Researcher: This site on cyanobacterial Ferredoxin-1 mixes exposed aromatic and aliphatic side chains with charges of both signs. A binder has to cover the greasy surface while leaving polar groups with partners or water.

The target sequence is MTVYQVRLINEAQGLDCTIPVPDDQYILDIAKDNGIRLPSGCEQGDCSVCVAKLLNGQVDQREQKFLRPAEIALGYTVTCVAYPRSDCTLYTHQEQVLYQSSLYHQPNSD

The starting minibinder, our first reference, is GLSLEEAERLFTFTMMTMREQGRGLSLDEFRRELRRRFPNVSEELIERIVEITRRNRKISYPPSREFPDLIFDLVASYLQ

Modeller: Every structure and binding outcome discussed here is computed, not measured.

Researcher: Binder Arg19, in helix 1, lies against target Val49 and forms a salt bridge with Glu95. Does p.Arg19Thr leave binding better or worse?

Modeller: Neither; predicted binding is about equal. Threonine hydrogen-bonds to target Glu95, perhaps offsetting the lost bridge, though binder Met16 loses contact with target Tyr99. The reference stands.

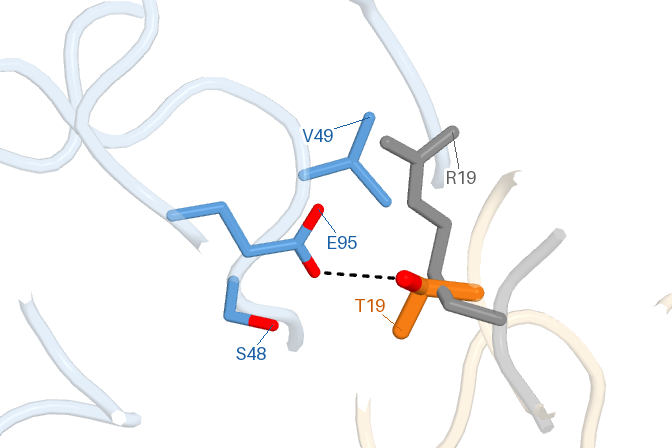
Binder p.Arg19Thr, old side chain gray and new orange, with target Ser48, Val49 and Glu95 in blue. Throughout, dashed lines are the polar contacts of just the one model drawn; the description keeps to bonds found in a majority of the models.

Researcher: Binder Gln21 and Val75 have no lasting target contact. Is p.Gln21Lys with p.Val75Ile an upgrade or a downgrade?

Modeller: A sideways move in the prediction, so neither is kept. Lys21 finds no partner and Ile75 only grazes target Leu103, probably too little to matter.

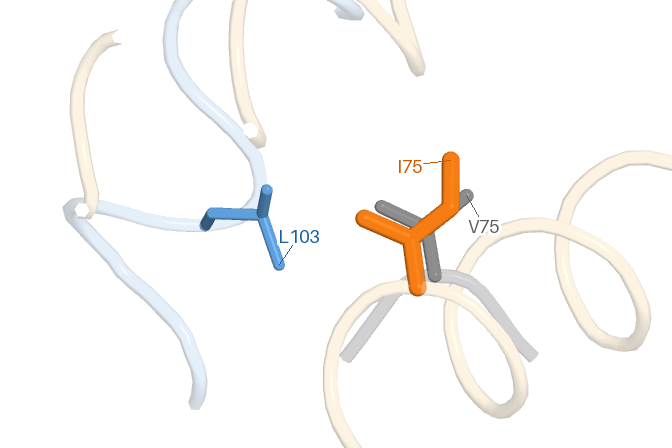
Binder p.Val75Ile with target Leu103.

Researcher: Binder Met15 rests on target Tyr99. Binder Arg65, in helix 4, contacts target Phe66 and Arg68, hydrogen-bonds to the Phe66 backbone and pairs with Glu71. Does p.Met15Tyr with p.Arg65Asn make the binder stick better?

Modeller: No, predicted binding is far worse, and the pair is dropped. The binder cannot be placed reliably, so there are no new contacts to interpret, and either mutation could be responsible.

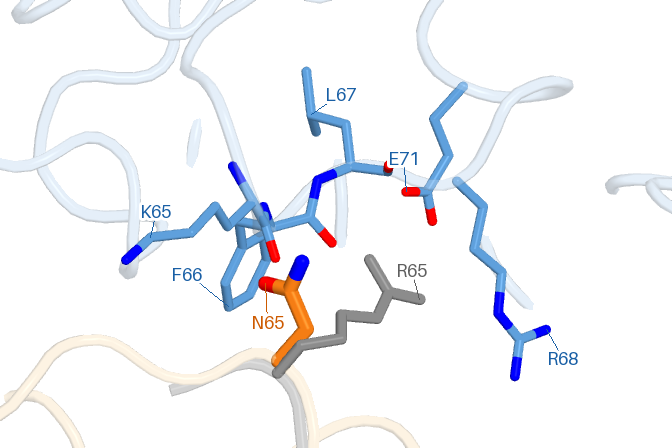
Binder p.Arg65Asn, overlaid on the earlier pose, with target Phe66, Arg68 and Glu71.

Researcher: In helix 1, binder Ala7 brushes target Leu103, and binder Glu8 lies against target Gln100 and Tyr104. Does p.Ala7Ile with p.Glu8Asp gain or lose affinity?

Modeller: It loses predicted affinity. Ile7 has no stable contact, and Asp8 only skims target Tyr99 and Gln100. Binder Leu4, Thr12 and Phe72 also lose interactions, suggesting a wider shift in fit. The reference stays.

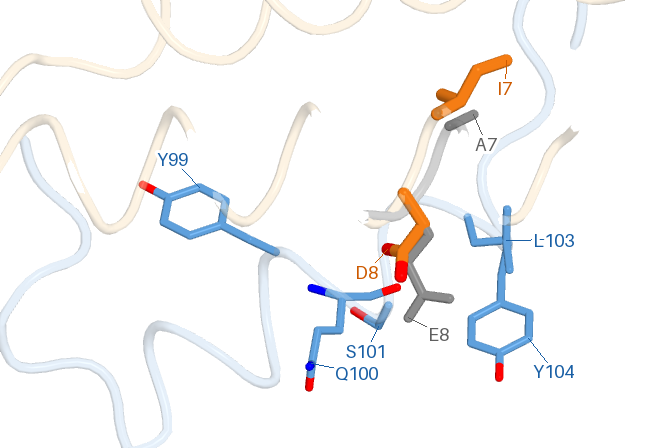
Binder p.Ala7Ile and p.Glu8Asp with target Tyr99, Gln100, Leu103 and Tyr104.

Researcher: If that same glutamate were changed by p.Glu8Ser alone, would binding get stronger?

Modeller: Yes, it is predicted to strengthen, and this becomes the reference. Ser8 keeps contact with target Tyr104 and hydrogen-bonds to the Gln100 backbone. A short hydroxyl donor may suit this close approach better than a carboxylate.

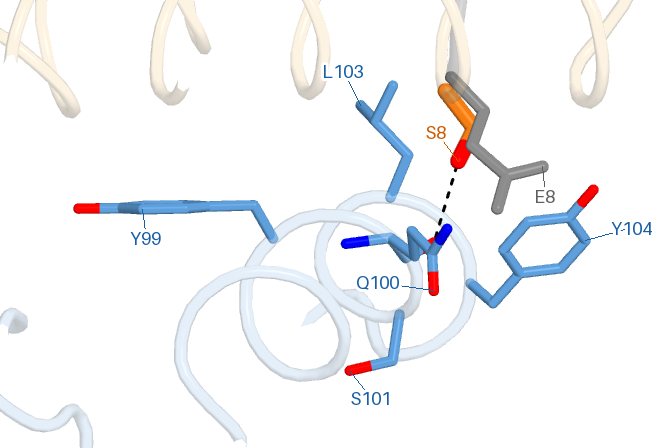
Binder p.Glu8Ser with target Gln100 and Tyr104.

Researcher: Binder Ala76, in helix 4, just reaches target Leu103. How does p.Ala76Met rank?

Modeller: Below the reference in predicted binding, so it is set aside. Met76 settles against target Leu103, but binder Leu4 loses its contact there. In this setting, one contact may come at another's expense.

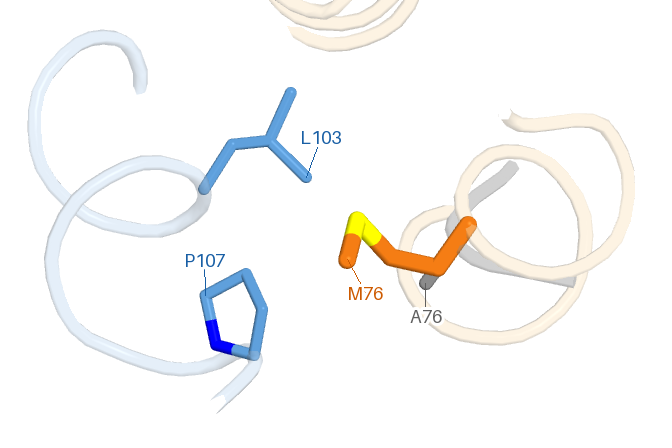
Binder p.Ala76Met with target Leu103 and Pro107.

Researcher: Binder Leu4 covers target Leu103 and Tyr104, while binder Arg65 still engages target Phe66, Arg68 and Glu71. Is binding better or worse with p.Leu4Phe and p.Arg65Phe?

Modeller: Far worse in the prediction, and neither is kept. No trustworthy bound arrangement emerges. Ring bulk or lost polar bonds could be responsible, but the two mutations cannot be separated.

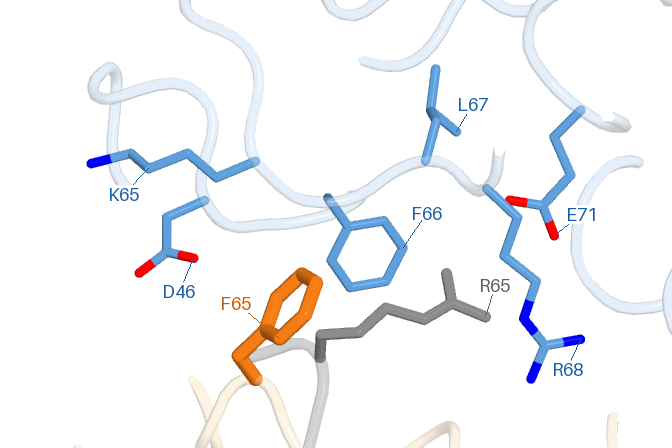
Binder p.Arg65Phe, overlaid on the earlier pose, with target Phe66, Arg68 and Glu71.

Researcher: Binder Met15 sits against target Tyr99. Is p.Met15Gln an upgrade or a downgrade?

Modeller: A large predicted downgrade, so methionine stays. The binder's placement becomes uncertain. Glutamine is similar in length but polar, which suggests that the tyrosine ring needs a nonpolar partner here.

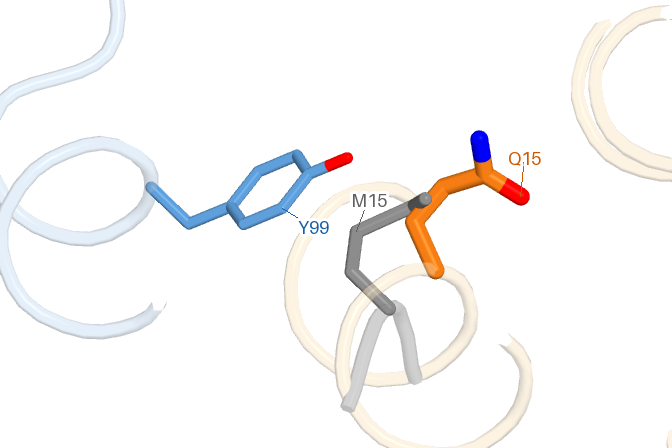
Binder p.Met15Gln with target Tyr99.

Researcher: Back at binder Ala76, on the edge of target Leu103, does p.Ala76Glu make the binder stick better?

Modeller: No, modelled binding stays roughly where it was, and the reference holds. Glutamate also just brushes target Leu103, and its charge can probably remain in water.

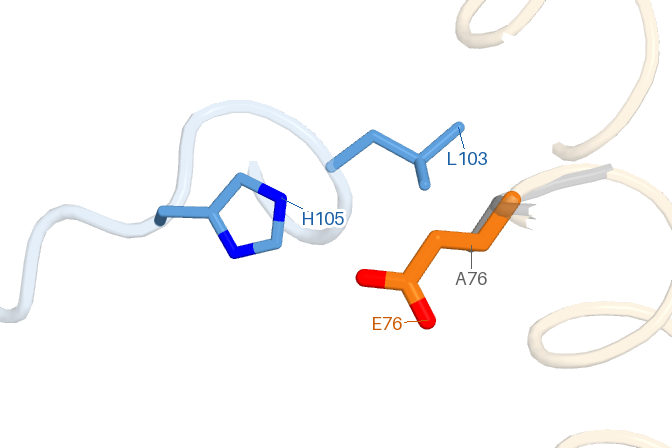
Binder p.Ala76Glu with target Leu103 and His105.

Researcher: Binder Met18 in helix 1 and Glu44 in helix 3 make no persistent target contact. Does p.Met18Val with p.Glu44Ser gain or lose affinity?

Modeller: It gains predicted affinity, and both mutations enter the reference. Neither new residue engages the target, so the contacts do not explain the gain.

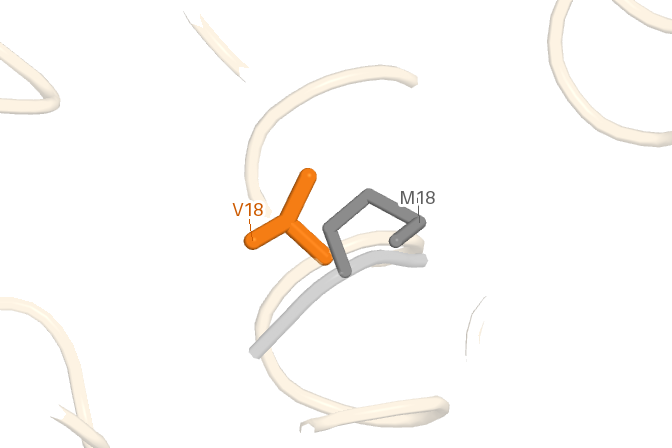
Binder p.Met18Val, with no target residue near enough to draw.

Researcher: In helix 4, binder Pro68 rests on target Phe66, and binder Ala76 grazes target Leu103. Would p.Pro68Arg with p.Ala76Met strengthen binding?

Modeller: Yes, computed binding strengthens, making this the reference. Binder Arg68 lies against target Phe66 and hydrogen-bonds to its backbone, a bond binder Arg65 gives up, despite the like charge of target Arg68 nearby. Binder Met76 and Phe11 both now press on target Leu103. Since p.Ala76Met alone was unfavorable, the arginine may drive the gain, but the background has changed too.

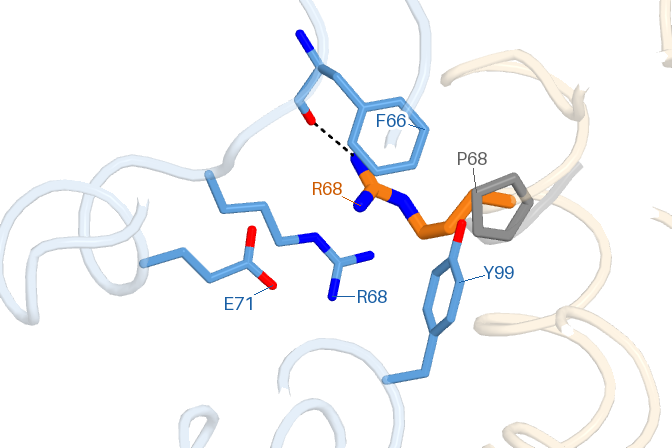
Binder p.Pro68Arg with target Phe66, Arg68 and Tyr99.

Researcher: Binder Asp69 forms a salt bridge with target Arg68, and binder Phe72 covers target Arg68, Ser102 and Leu103. Where does p.Asp69Glu with p.Phe72Glu rank?

Modeller: Level with the reference in predicted binding, so it is not adopted. Glu69 hardly reaches target Arg68, but Glu72 takes over the bridge, hydrogen-bonds to target Ser102 and Gln106, and still meets Leu103. Binder Arg68 also gains contact with target Tyr99. These additions plausibly balance the lost ring.

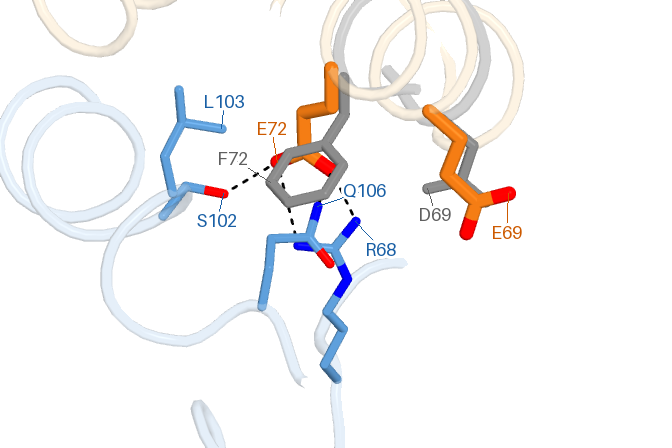
Binder p.Asp69Glu and p.Phe72Glu with target Arg68, Ser102, Leu103 and Gln106.

Researcher: Binder Arg68 bonds to the backbone of target Phe66, and binder Phe72 covers the patch just described. Does p.Arg68Gln with p.Phe72Tyr bind better or worse?

Modeller: Worse, by prediction, and the reference stands. Tyr72 keeps the same partners. Gln68 contacts target Phe66 and Tyr99 but lacks the backbone bond, a possible cause, though the tyrosine hydroxyl could also carry a cost.

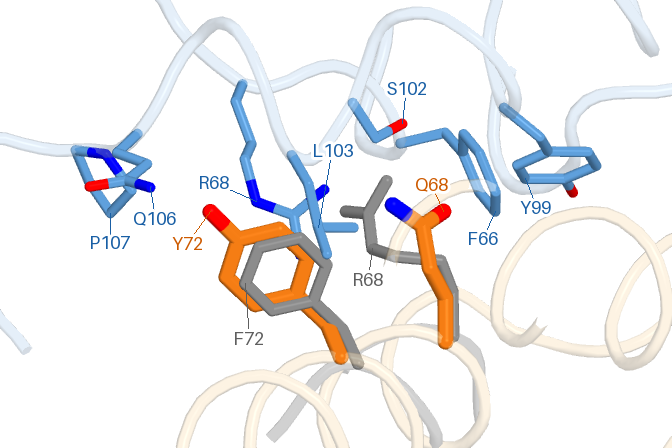
Binder p.Arg68Gln and p.Phe72Tyr with target Phe66, Arg68, Tyr99, Ser102 and Leu103.

Researcher: Binder Thr12 nestles against target Tyr99 and Gln100, hydrogen-bonding to their backbone, while binder Arg19 holds target Val49 and Glu95. Is p.Thr12His with p.Arg19Ser an upgrade or a downgrade?

Modeller: A large downgrade in modelled binding, so both are dropped. His12 touches target Gln96, Tyr99 and Gln100 without the backbone bonds. Ser19 hydrogen-bonds to target Glu95. Threonine did likewise at position 19 with little effect, so suspicion leans toward His12, without proof.

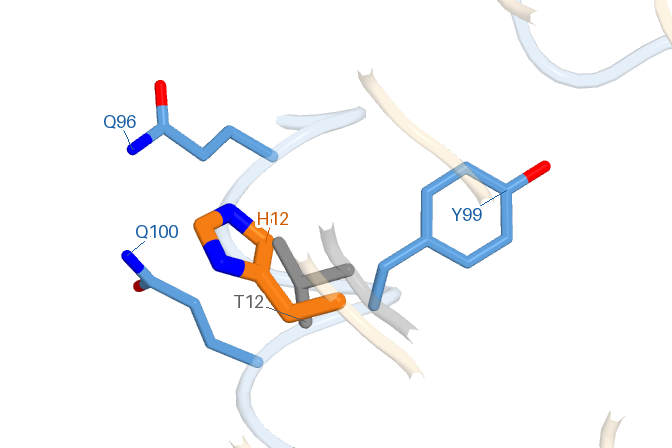
Binder p.Thr12His with target Gln96, Tyr99 and Gln100.

Researcher: Binder Pro63, in a loop, skims target Asp46, Cys47, Ser48 and Phe66. Does p.Pro63Arg, with p.Arg19Tyr at the bridge to target Glu95, improve binding?

Modeller: No, predicted binding worsens, and neither is kept. Tyr19 has no steady partner, and Arg63 adds only glancing contacts with target Glu95 and Tyr99, probably too little to replace what Arg19 supplied.

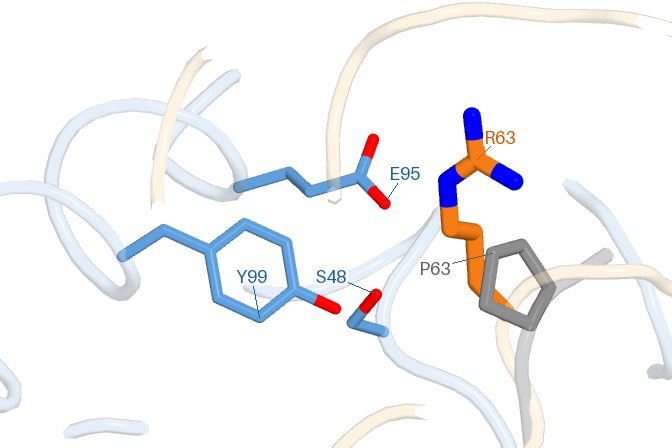
Binder p.Pro63Arg with target Ser48, Glu95 and Tyr99.

Researcher: Binder Val75 lightly touches target Leu103, and binder Arg19 still meets target Val49 and Glu95. Does p.Arg19Met with p.Val75Ala gain or lose affinity?

Modeller: It loses a great deal of predicted affinity and is discarded. Ala75 keeps the light touch, whereas Met19 disengages. Losing a polar partner for target Glu95 may matter, though alanine could also loosen the binder's own packing.

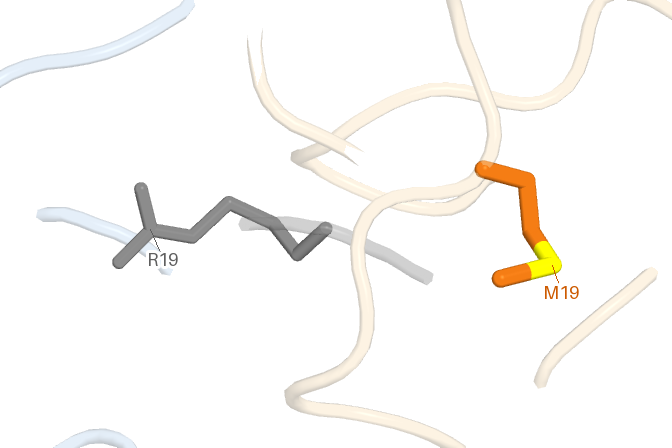
Binder p.Arg19Met, with the old binder overlaid on the new pose and no target residue near enough to draw.

Researcher: Binder Glu5 grazes target Tyr104, and binder Phe11 spans target Tyr99, Ser102 and Leu103. Would p.Glu5Asp with p.Phe11Leu strengthen binding?

Modeller: No, it is expected to weaken instead, so the reference holds. Asp5 still grazes target Tyr104, but Leu11 retains only target Leu103. The smaller side chain probably cannot span the patch as the ring does.

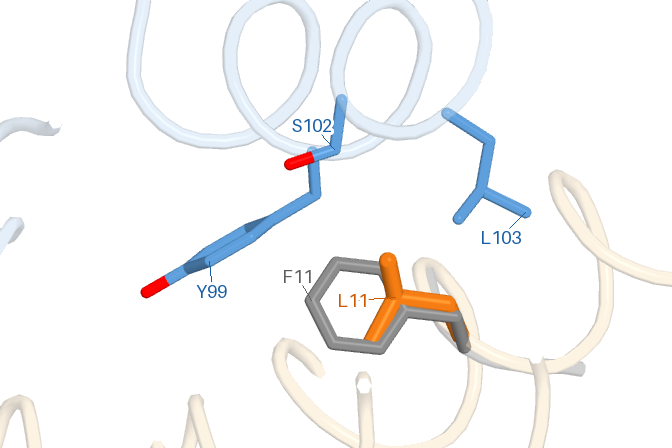
Binder p.Phe11Leu with target Tyr99, Ser102 and Leu103.

Researcher: Binder Arg65 now leans on target Phe66 and hydrogen-bonds to the backbone of target Lys65. How does p.Arg65Phe rank when paired with p.Arg19His at the bridge to target Glu95?

Modeller: Below the reference in predicted binding, so neither is adopted. His19 keeps target Val49 and Phe65 keeps target Phe66, but the salt bridge and backbone bond disappear. Packing alone seems an incomplete substitute.

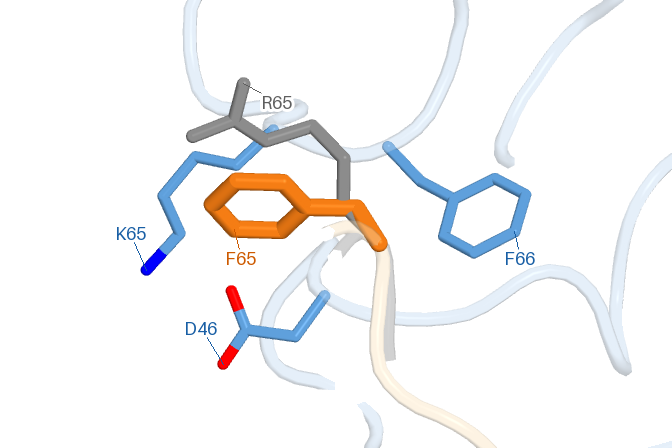
Binder p.Arg65Phe with target Asp46, Lys65 and Phe66.

Researcher: Binder Ser8 bonds to the backbone of target Gln100 and touches Tyr104, and binder Arg65 engages target Lys65 and Phe66. Is binding better or worse with p.Ser8Gln and p.Arg65Ile?

Modeller: Far worse, as modelled, and the pair is dropped. Gln8 hydrogen-bonds to the target backbone at Tyr99, Gln100 and Leu103, while Ile65 stays on target Phe66 but loses the backbone bond. That loss or crowding at position 8 may outweigh the added bonds, but the contacts do not settle it.

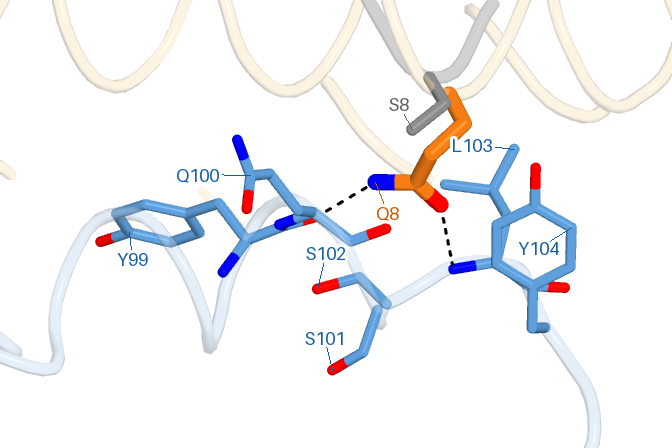
Binder p.Ser8Gln with target Tyr99, Gln100, Leu103 and Tyr104.

Researcher: Which design is best overall?

Modeller: The one carrying p.Glu8Ser, p.Met18Val, p.Glu44Ser, p.Pro68Arg and p.Ala76Met. Its predicted binding is far better than the starting design's, and its interface is modelled with confidence.

Its sequence is GLSLEEASRLFTFTMMTVREQGRGLSLDEFRRELRRRFPNVSESLIERIVEITRRNRKISYPPSREFRDLIFDLVMSYLQ

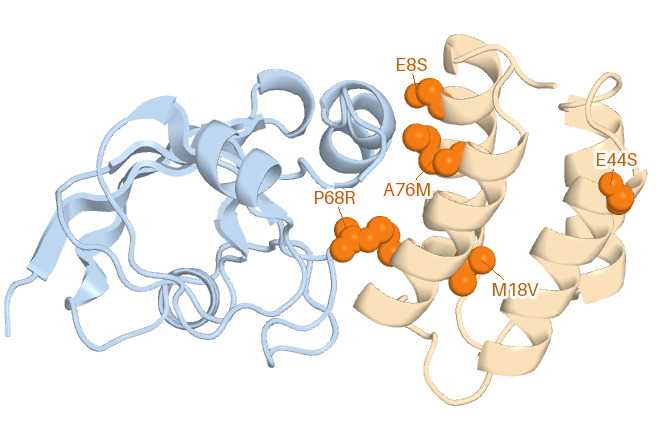
The final complex, with the target pale blue, the binder pale orange and side chains that differ from the start as orange spheres.

Researcher: What does this target want from a binder?

Modeller: The predictions favor nonpolar cover for target Tyr99, Leu103 and Tyr104, supplied by binder Leu4, Phe11, Met15, Met16, Phe72 and Met76. The case is clearest for methionine at 15, with less direct support for a ring at 11. Beside these, the small hydroxyl side chains of binder Ser8 and Thr12 reach the target backbone. Binder position 19 appears to need a polar partner for target Glu95, with arginine and threonine about equal in the starting background.

At the target loop around Phe66, the predictions favor binder arginines at 65 and 68, which combine packing with backbone hydrogen bonds. An acid at binder position 69 or 72 can pair with target Arg68. These preferences rest on paired mutations, so they are less certain.

The predictions argue against a polar amide at binder position 15, against leaving target Glu95 without a partner, and against trading backbone hydrogen bonds for packing alone.